# Mutating a nanobody against a Methylomonas STAS protein

The target is the sulfate transporter/antisigma-factor antagonist STAS from Methylomonas, possibly just one domain of it. The site is a largely hydrophobic helical surface, bordered by a strand and loops.

Target sequence: MSFETKIESGILYIKISGRFDFSLHKEFRDASNQFVPDIKKIEVDLSKTDYLDSSALGMLLILRDKAAGNKDAVVIKGATADVKKILQIANFDKLFTVS

Starting nanobody: QVQLVESGGGSVQAGGSLRLSCVASGDIDSNLIYGWFRQAPGKEREGVAALFPAIGLAYYADSVKGRFTVSLDNAKNTVYLQMNSLKPEDTALYYCAALRAIFSARRGPSVSYYWGQGTQVTVSA

Predicted structure:
């Protein structure tokens, strides 16, 4: 399991490998606090995520609040078909760009 | 399975307050997301508020922000919706809902919705 962040060219990149659950709450909060006015976009890479629950959905919504509800400012990338189904049922496709 | 029972609805004058209660029972855990929805006559059901207990996060529809507050009493497994500064347009049947969403690579996605039967709120001009 890993939680990696970097900032490059005004984009905050977050990559989550393994479990995306409450155990990442502190790391996710710390990463979300790097979202300062200079950051135009957040990309969350879930391509290596093999577990996701309601805590993870809530943490993603924290990012939406930081972006002031701009759907295009937060992009969820690499989600598998199964993860996309969870996001769609929770109406996350109306809140984030999912690719 | 999860059962949800709402109470606290009633009639109130515009500007007044009501507090709705929703008692949850059954297979309760911290992965449940709670929500309040409402349906006015002739309209589609709409989300009002959501609560993510595991991370202590609450969300509100724009039409109720600053007026409504959602909370949870863990000891009683009861979700509350405090509704202040009520308007005639808040008149609706209010539903408590719960969502459990989990994905794992081994078992795939699992999503369960649970709904209460609703409690009526009527706001007179």
């Amino acid at each position: 399991m890993s939680f990696e962040t970097k900032i490059e060219s005004g984009i905050l990149y977050i990559k989550i490998s393994g479990r995306f659950d409450f155990s990442l709450h502190k790391e996710f909060r710390d990463a979300s606090n790097q979202f300062v006015p200079d950051i135009k976009k957040i990309e969350v890479d879930l391509s290596k995520t093999d577990y996701l629950d309601s805590s993870a959905l809530g943490m993603l919504l924290i990012l939406r609040d930081k972006a002031a509800g701009n759907k295009d400012a937060v992009v969820i990338k690499g989600a598998t078909a199964d993860v996309k189904k969870i996001l769609q049922i929770a109406n996350f496709d109306k809140l984030f760009t999912v690719s | 399975q999860v059962q949800l029972v709402e109470s606290g609805g009633g009639s109130v004058q515009a500007g007044g307050s009501l507090r709705l209660s929703c008692v949850a029972s059954g297979d309760i855990d911290s992965n449940l997301i709670y929500g309040w929805f409402r349906q006015a006559p002739g309209k589609e059901r709409e989300g009002v508020a959501a609560l993510f207990p595991a991370i202590g996060l609450a969300y509100y529809a724009d039409s109720v922000k600053g007026r409504f507050t959602v909370s949870l009493d863990n000891a009683k497994n009861t979700v509350y919706l405090q509704m202040n500064s009520l308007k005639p347009e808040d008149t609706a049947l209010y539903y408590c809902a719960a969502l459990r969403a989990i994905f794992s690579a081994r078992r795939g996605p699992s999503v369960s919705y649970y709904w209460g039967q609703g409690t009526q709120v009527t706001v007179s001009a």

Every structure and outcome here is computed, and none is measured. Numbering is sequential along each chain and follows no antibody scheme. Mutations are always in the binder, and each trial is compared with the reference, the best design so far.

## Trial 1: I55L, A101V

Binder I55, in CDR2, touches target F22 and G58. A101, in CDR3, meets target I86 and shares a backbone hydrogen bond with target S54.

The pair is predicted to bind better and becomes the reference. L55 adds target H25, S55 and M59, while V101 adds target L57. Either may help by covering more nonpolar surface.

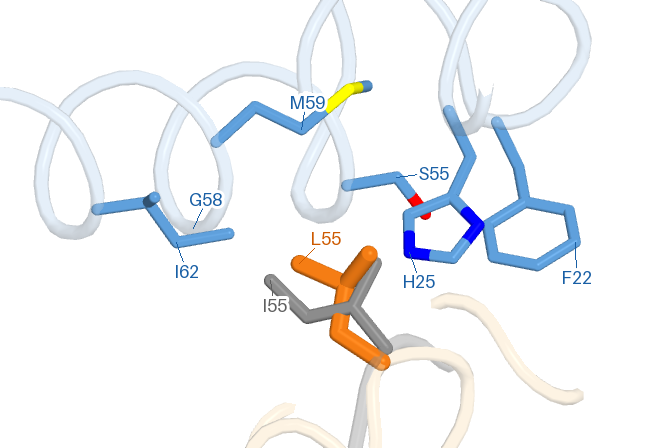
I55L near target F22, H25 and M59, with the old side chain gray, the new one orange and target residues blue. The close-ups each come from a single predicted structure, whose polar contacts are dashed; some don't hold up in repeat predictions, and the text doesn't count them.

## Trial 2: L55M, L57V, S104V

Binder L55 spans target F22 to M59, binder L57 rests on target G58 and I62, and binder S104 grazes target D50 and Y51.

Predicted binding is weaker, so the reference stays. V104 meets target Y51, but M55 loses target S55, V57 loses target G58, and binder Y59 drops its hydrogen bond to target D65. Looser CDR2 contact may be responsible.

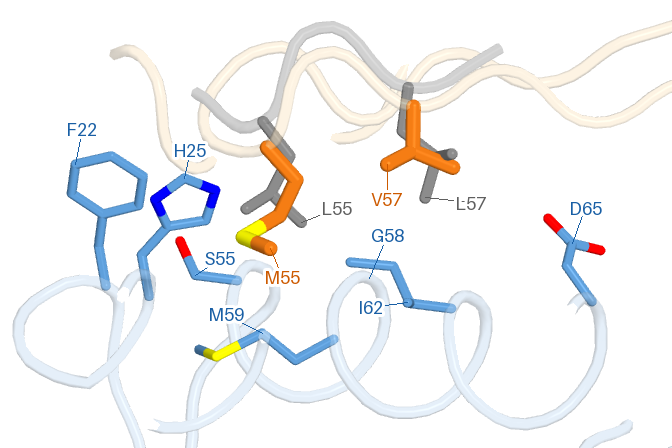
L55M and L57V beside target F22, G58, M59 and I62.

## Trial 3: I33S, Y59E

Binder I33, in CDR1, touches target S54. Binder Y59 lies against target L61 and D65, hydrogen bonding to both.

This design is predicted to bind far worse and is dropped. It has no reliable placement, so its contacts are unknown. Glutamate might repel target D65, or serine might leave a gap.

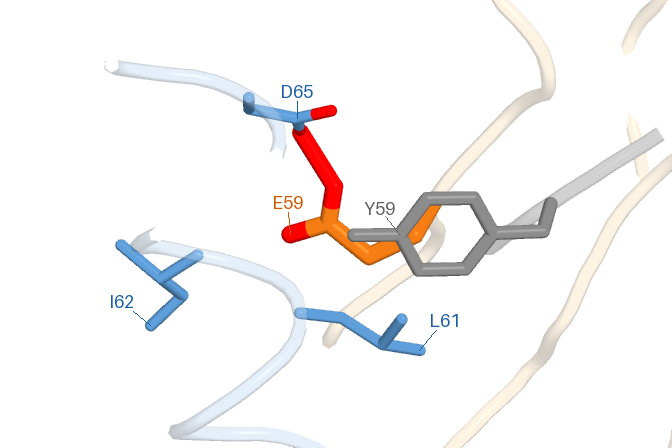
Y59E with target L61, I62 and D65.

## Trial 4: S104R, P109Y

Both positions lie in CDR3, where S104 skims target D50 and Y51, and P109 contacts target D82 and I86.

The result is predicted to bind more tightly, and both mutations carry forward. R104 lies against target Y51, and Y109 extends to target K85. The larger side chains plausibly bury more of the site's edges.

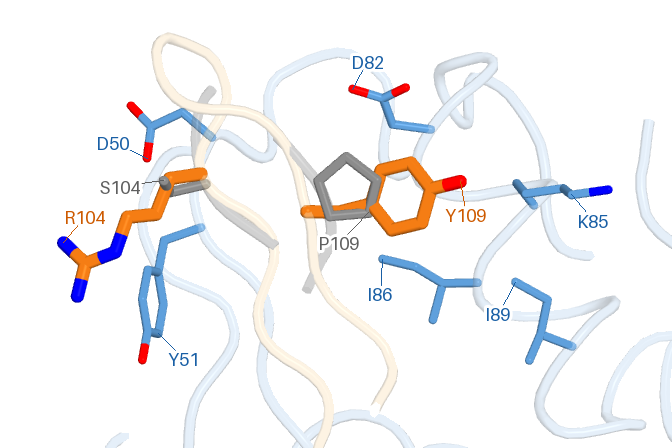
P109Y and S104R among target Y51, D82, K85 and I86.

## Trial 5: L57K, Y59L, Y113R

Binder L57 touches target I62, and binder Y59 touches target L61 and D65. Binder Y113 only brushes target I89, A90 and N91.

Together these are predicted to bind better, giving a new reference. K57 retains target I62, L59 adds it, and R113 remains peripheral. Leucine may suit this nonpolar patch, and lysine the nearby acidic target D65, though no salt bridge appears here.

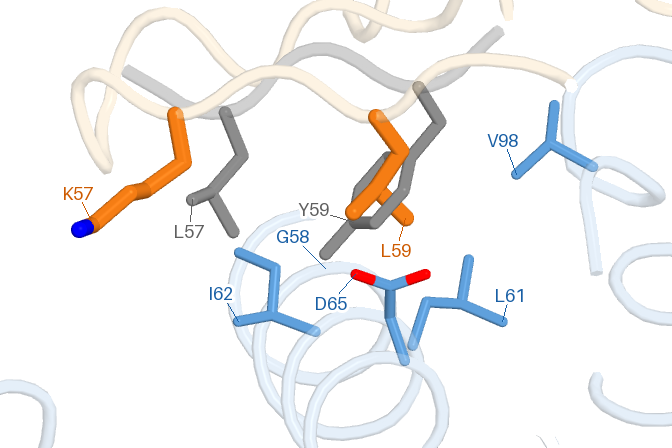
Y59L and L57K next to target L61, I62 and D65.

## Trial 6: N31Y, L55I

Binder N31, in CDR1, hydrogen bonds to target S54 through both backbone and side chain. Binder L55 covers target F22, H25, G58 and M59.

The variant is predicted to bind far more weakly and is set aside. The binder shifts, and Y31 meets target D53 and S55 but keeps only its backbone hydrogen bond. Losing the asparagine's bonds probably outweighs I55 reaching target I62 and a new salt bridge from binder K57 to target D65.

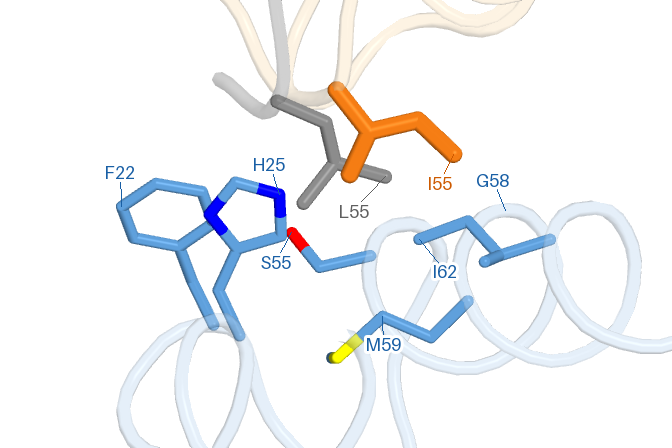
L55I with target F22, H25, M59 and I62.

## Trial 7: S30D, L55I

Binder S30 has no lasting target contact, while binder L55 sits against target F22, H25, G58 and M59.

The design is predicted to bind worse, leaving the reference unchanged. D30 also finds no partner, and I55 loses target H25. As the binder shifts, its K57 leaves target I62 and its L59 leaves target D65, which may explain the decline.

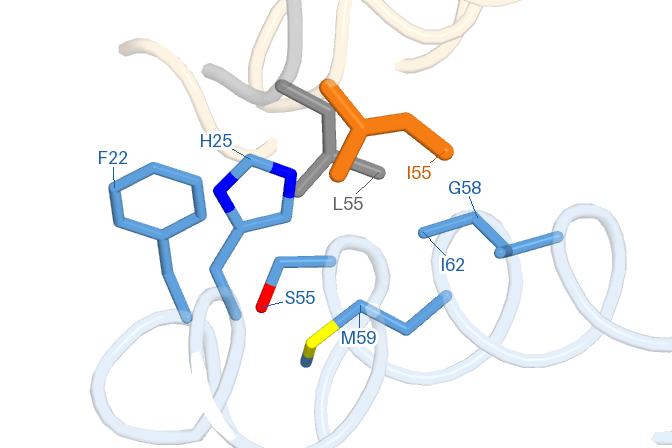
L55I facing target F22, H25, G58 and M59.

## Trial 8: L55E, R113F

Binder L55 occupies the patch around target F22 and M59, and binder R113 hardly reaches target I89.

Weaker binding is predicted, and neither mutation is kept. F113 settles against target I89, but the binder moves and E55 loses target F22 and H25. A carboxylate is probably costly to bury on this largely nonpolar surface.

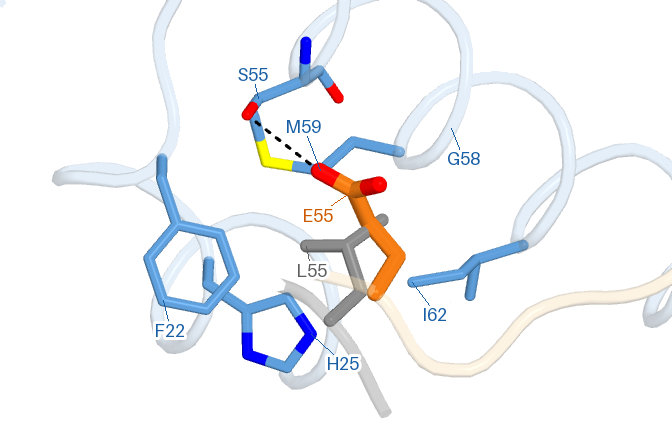
L55E near target F22, S55, G58 and M59.

## Trial 9: L55F, L99V

Binder L55 contacts target F22, H25, G58 and M59. Binder L99, in CDR3, lightly touches target S54 and L57.

This pair is predicted to bind worse and is discarded. F55 adds target S55 and I62, whereas V99 withdraws from target L57 and binder N31 loses a hydrogen bond to target S54. Those small losses may offset the ring's wider reach.

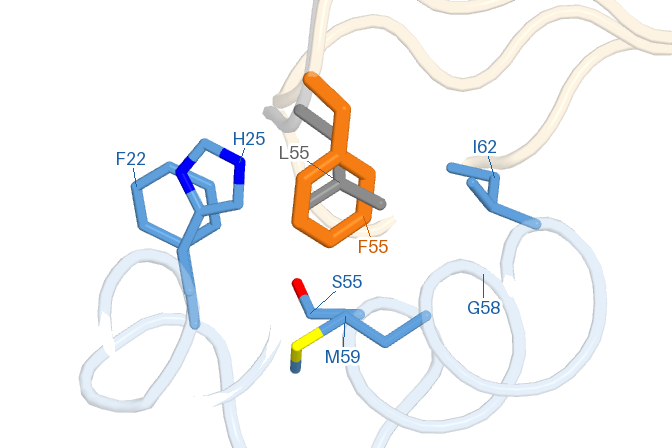
L55F among target F22, H25, S55 and I62.

## Trial 10: N31G, L59Y, R104L

Binder N31 hydrogen bonds to target S54, binder L59 meets target L61, I62 and D65, and binder R104 meets target Y51.

Much weaker binding is predicted, so the reference holds. The model cannot place this binder with confidence. Earlier references dock with tyrosine at 59 and without arginine at 104, which casts suspicion on N31G without isolating it.

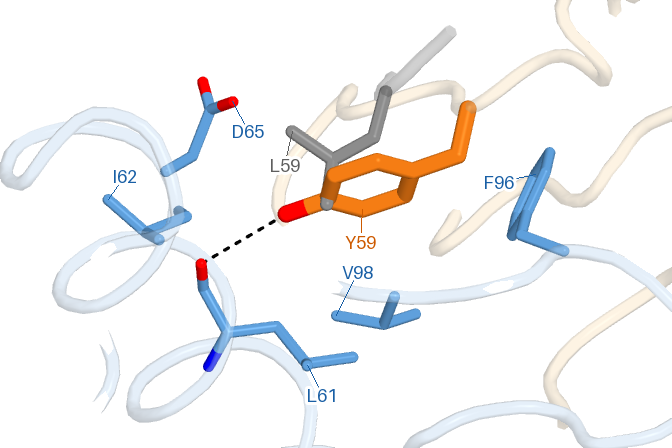
L59Y beside target L61, I62 and D65.

## Trial 11: N31G, Y109P

Binder N31 bonds to target S54, and binder Y109 lies along target D82, K85 and I86.

The combination is predicted to bind far worse and goes no further. G31 retains just the backbone hydrogen bond, and P109 loses target K85. Both losses could contribute, as could glycine's flexibility.

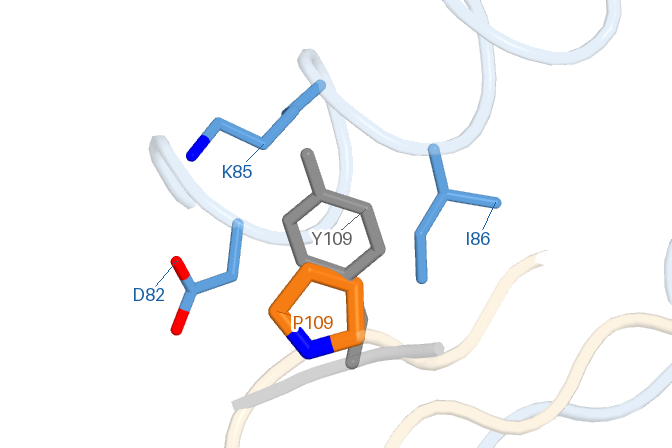
Y109P with target D82, K85 and I86.

## Trial 12: I33R, F103S

Binder I33 touches target S54. Binder F103 nestles among target D50, Y51, L52, D82 and V83, with a backbone hydrogen bond to L52.

Predicted binding is far weaker, and the reference stands. S103 keeps only the backbone bond, probably leaving the ring's pocket empty. R33 hydrogen bonds to the target A90 backbone but leaves target S54.

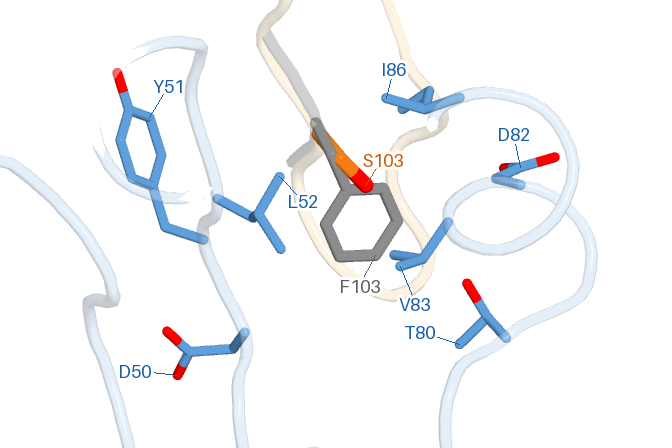
F103S amid target Y51, L52, D82 and V83.

## Trial 13: L55V, V101Y

Binder L55 covers target F22, H25, G58 and M59. Binder V101 touches target D53, S54, L57 and I86, with backbone hydrogen bonds to S54.

This design is predicted to bind more tightly and becomes the reference. Y101 keeps those bonds and reaches target A90, while V55 trades target F22 and H25 for I62. The binder shifts, and its N31 gains hydrogen bonds to target D53 and the S55 backbone while losing one to S54. The gain may come from this rearrangement as a whole.

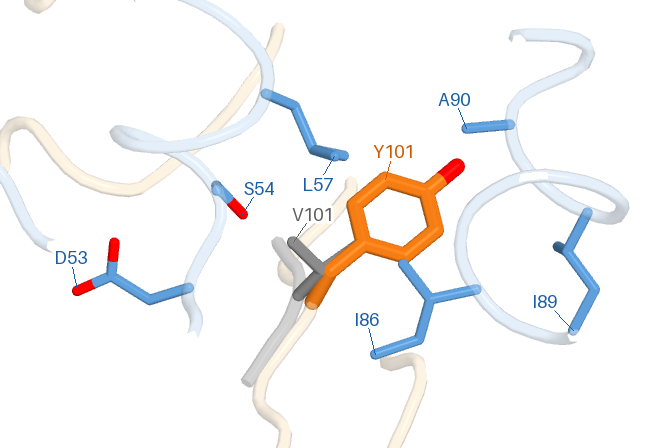
V101Y near target S54, L57, I86 and A90.

## Trial 14: V55T, I102L

Binder V55 contacts target G58, M59 and I62, and binder I102 contacts target Y51.

The variant is predicted to bind about as well, and the reference is retained. L102 still meets target Y51. T55 loses target I62 but hydrogen bonds to the target G58 backbone, perhaps an even exchange.

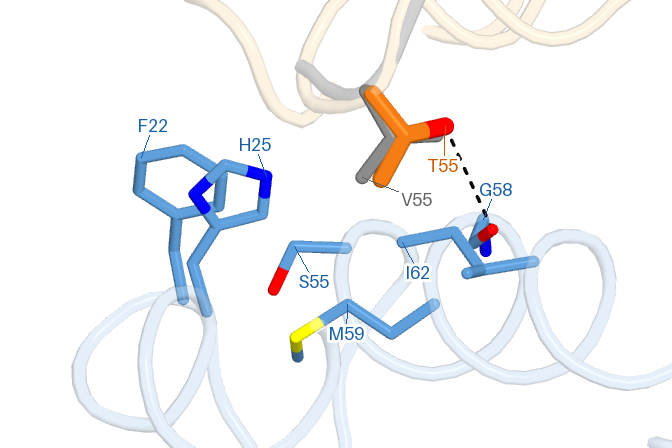
V55T beside target G58, M59 and I62.

## Trial 15: N31G, V55L

Binder N31 hydrogen bonds to target D53, S54 and S55. Binder V55 rests on target G58, M59 and I62.

The pair is predicted to bind far worse and is not kept. L55 regains target F22 and H25, but G31 scarcely touches target S54. Since leucine served in earlier references, the missing hydrogen bonds are the likelier cause.

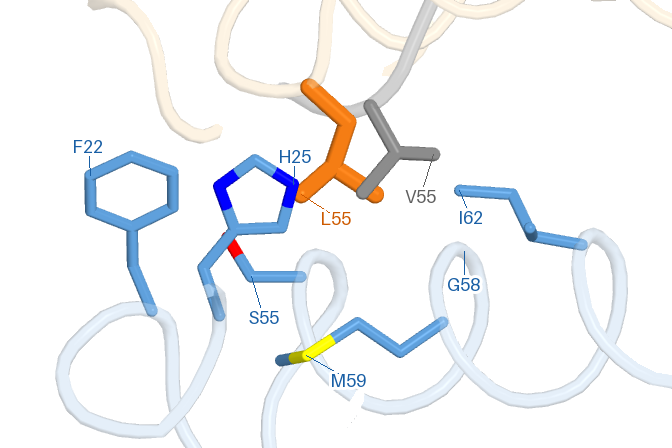
V55L with target F22, H25, M59 and I62.

## Trial 16: F52N, Y101F

Binder F52, in CDR2, lies against target L57, G58, L61 and F92. Binder Y101 touches target L57, I86 and A90.

Far weaker binding is predicted, and the reference remains. F101 preserves the tyrosine's contacts and adds target I89. N52 hydrogen bonds to the target S54 backbone but abandons target L57, L61 and F92, so lost hydrophobic contact is the more plausible explanation.

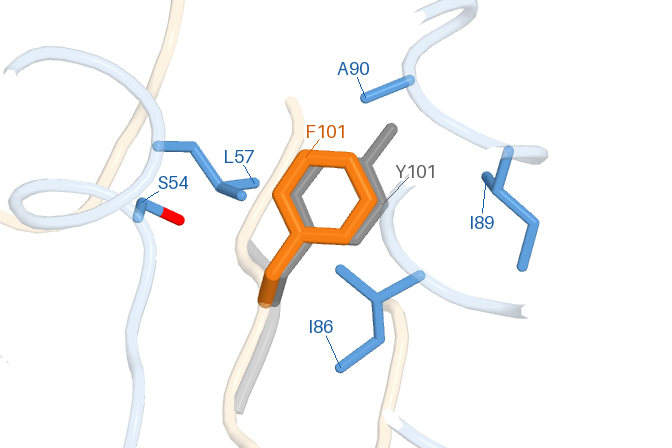
Y101F among target L57, I86, I89 and A90.

## The final design

The best design comes from trial 13 and is predicted to bind far better than the start, with a confidently modelled interface. It carries I55V, L57K, Y59L, A101Y, S104R, P109Y and Y113R.

Final sequence: QVQLVESGGGSVQAGGSLRLSCVASGDIDSNLIYGWFRQAPGKEREGVAALFPAVGKALYADSVKGRFTVSLDNAKNTVYLQMNSLKPEDTALYYCAALRYIFRARRGYSVSRYWGQGTQVTVSA

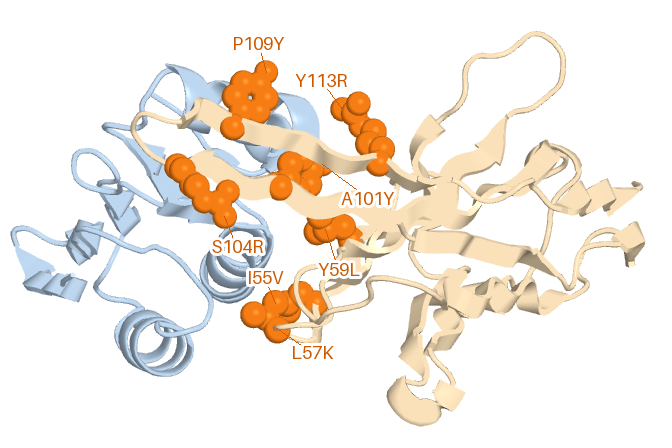
The final complex, with the target pale blue, the binder pale orange and side chains that differ from the start as orange spheres.

## What this target wants

No mutation was tested alone, so these preferences are inferences. The predictions favor asparagine at binder position 31, hydrogen bonding to target D53 to S55, and isoleucine at 33, against target S54. They favor aromatic rings at binder 52, against target L57, L61 and F92, and at 103, between target L52 and V83. CDR3 backbone hydrogen bonds to target D50, L52 and S54 persist from start to finish.

Tyrosines at binder 101 and 109 suit the target helix bearing I86, and arginine at 104 lies against target Y51. Binder 55 takes a modest uncharged side chain, with valine favored alongside binder Y101. Lysine at binder 57 forms a salt bridge with target D65 in the final model, and leucine at 59 covers target L61 and L95.

The predictions argue against replacing binder N31 or I33, putting small polar residues at binder 52 or 103, and placing glutamate at binder 55 or 59.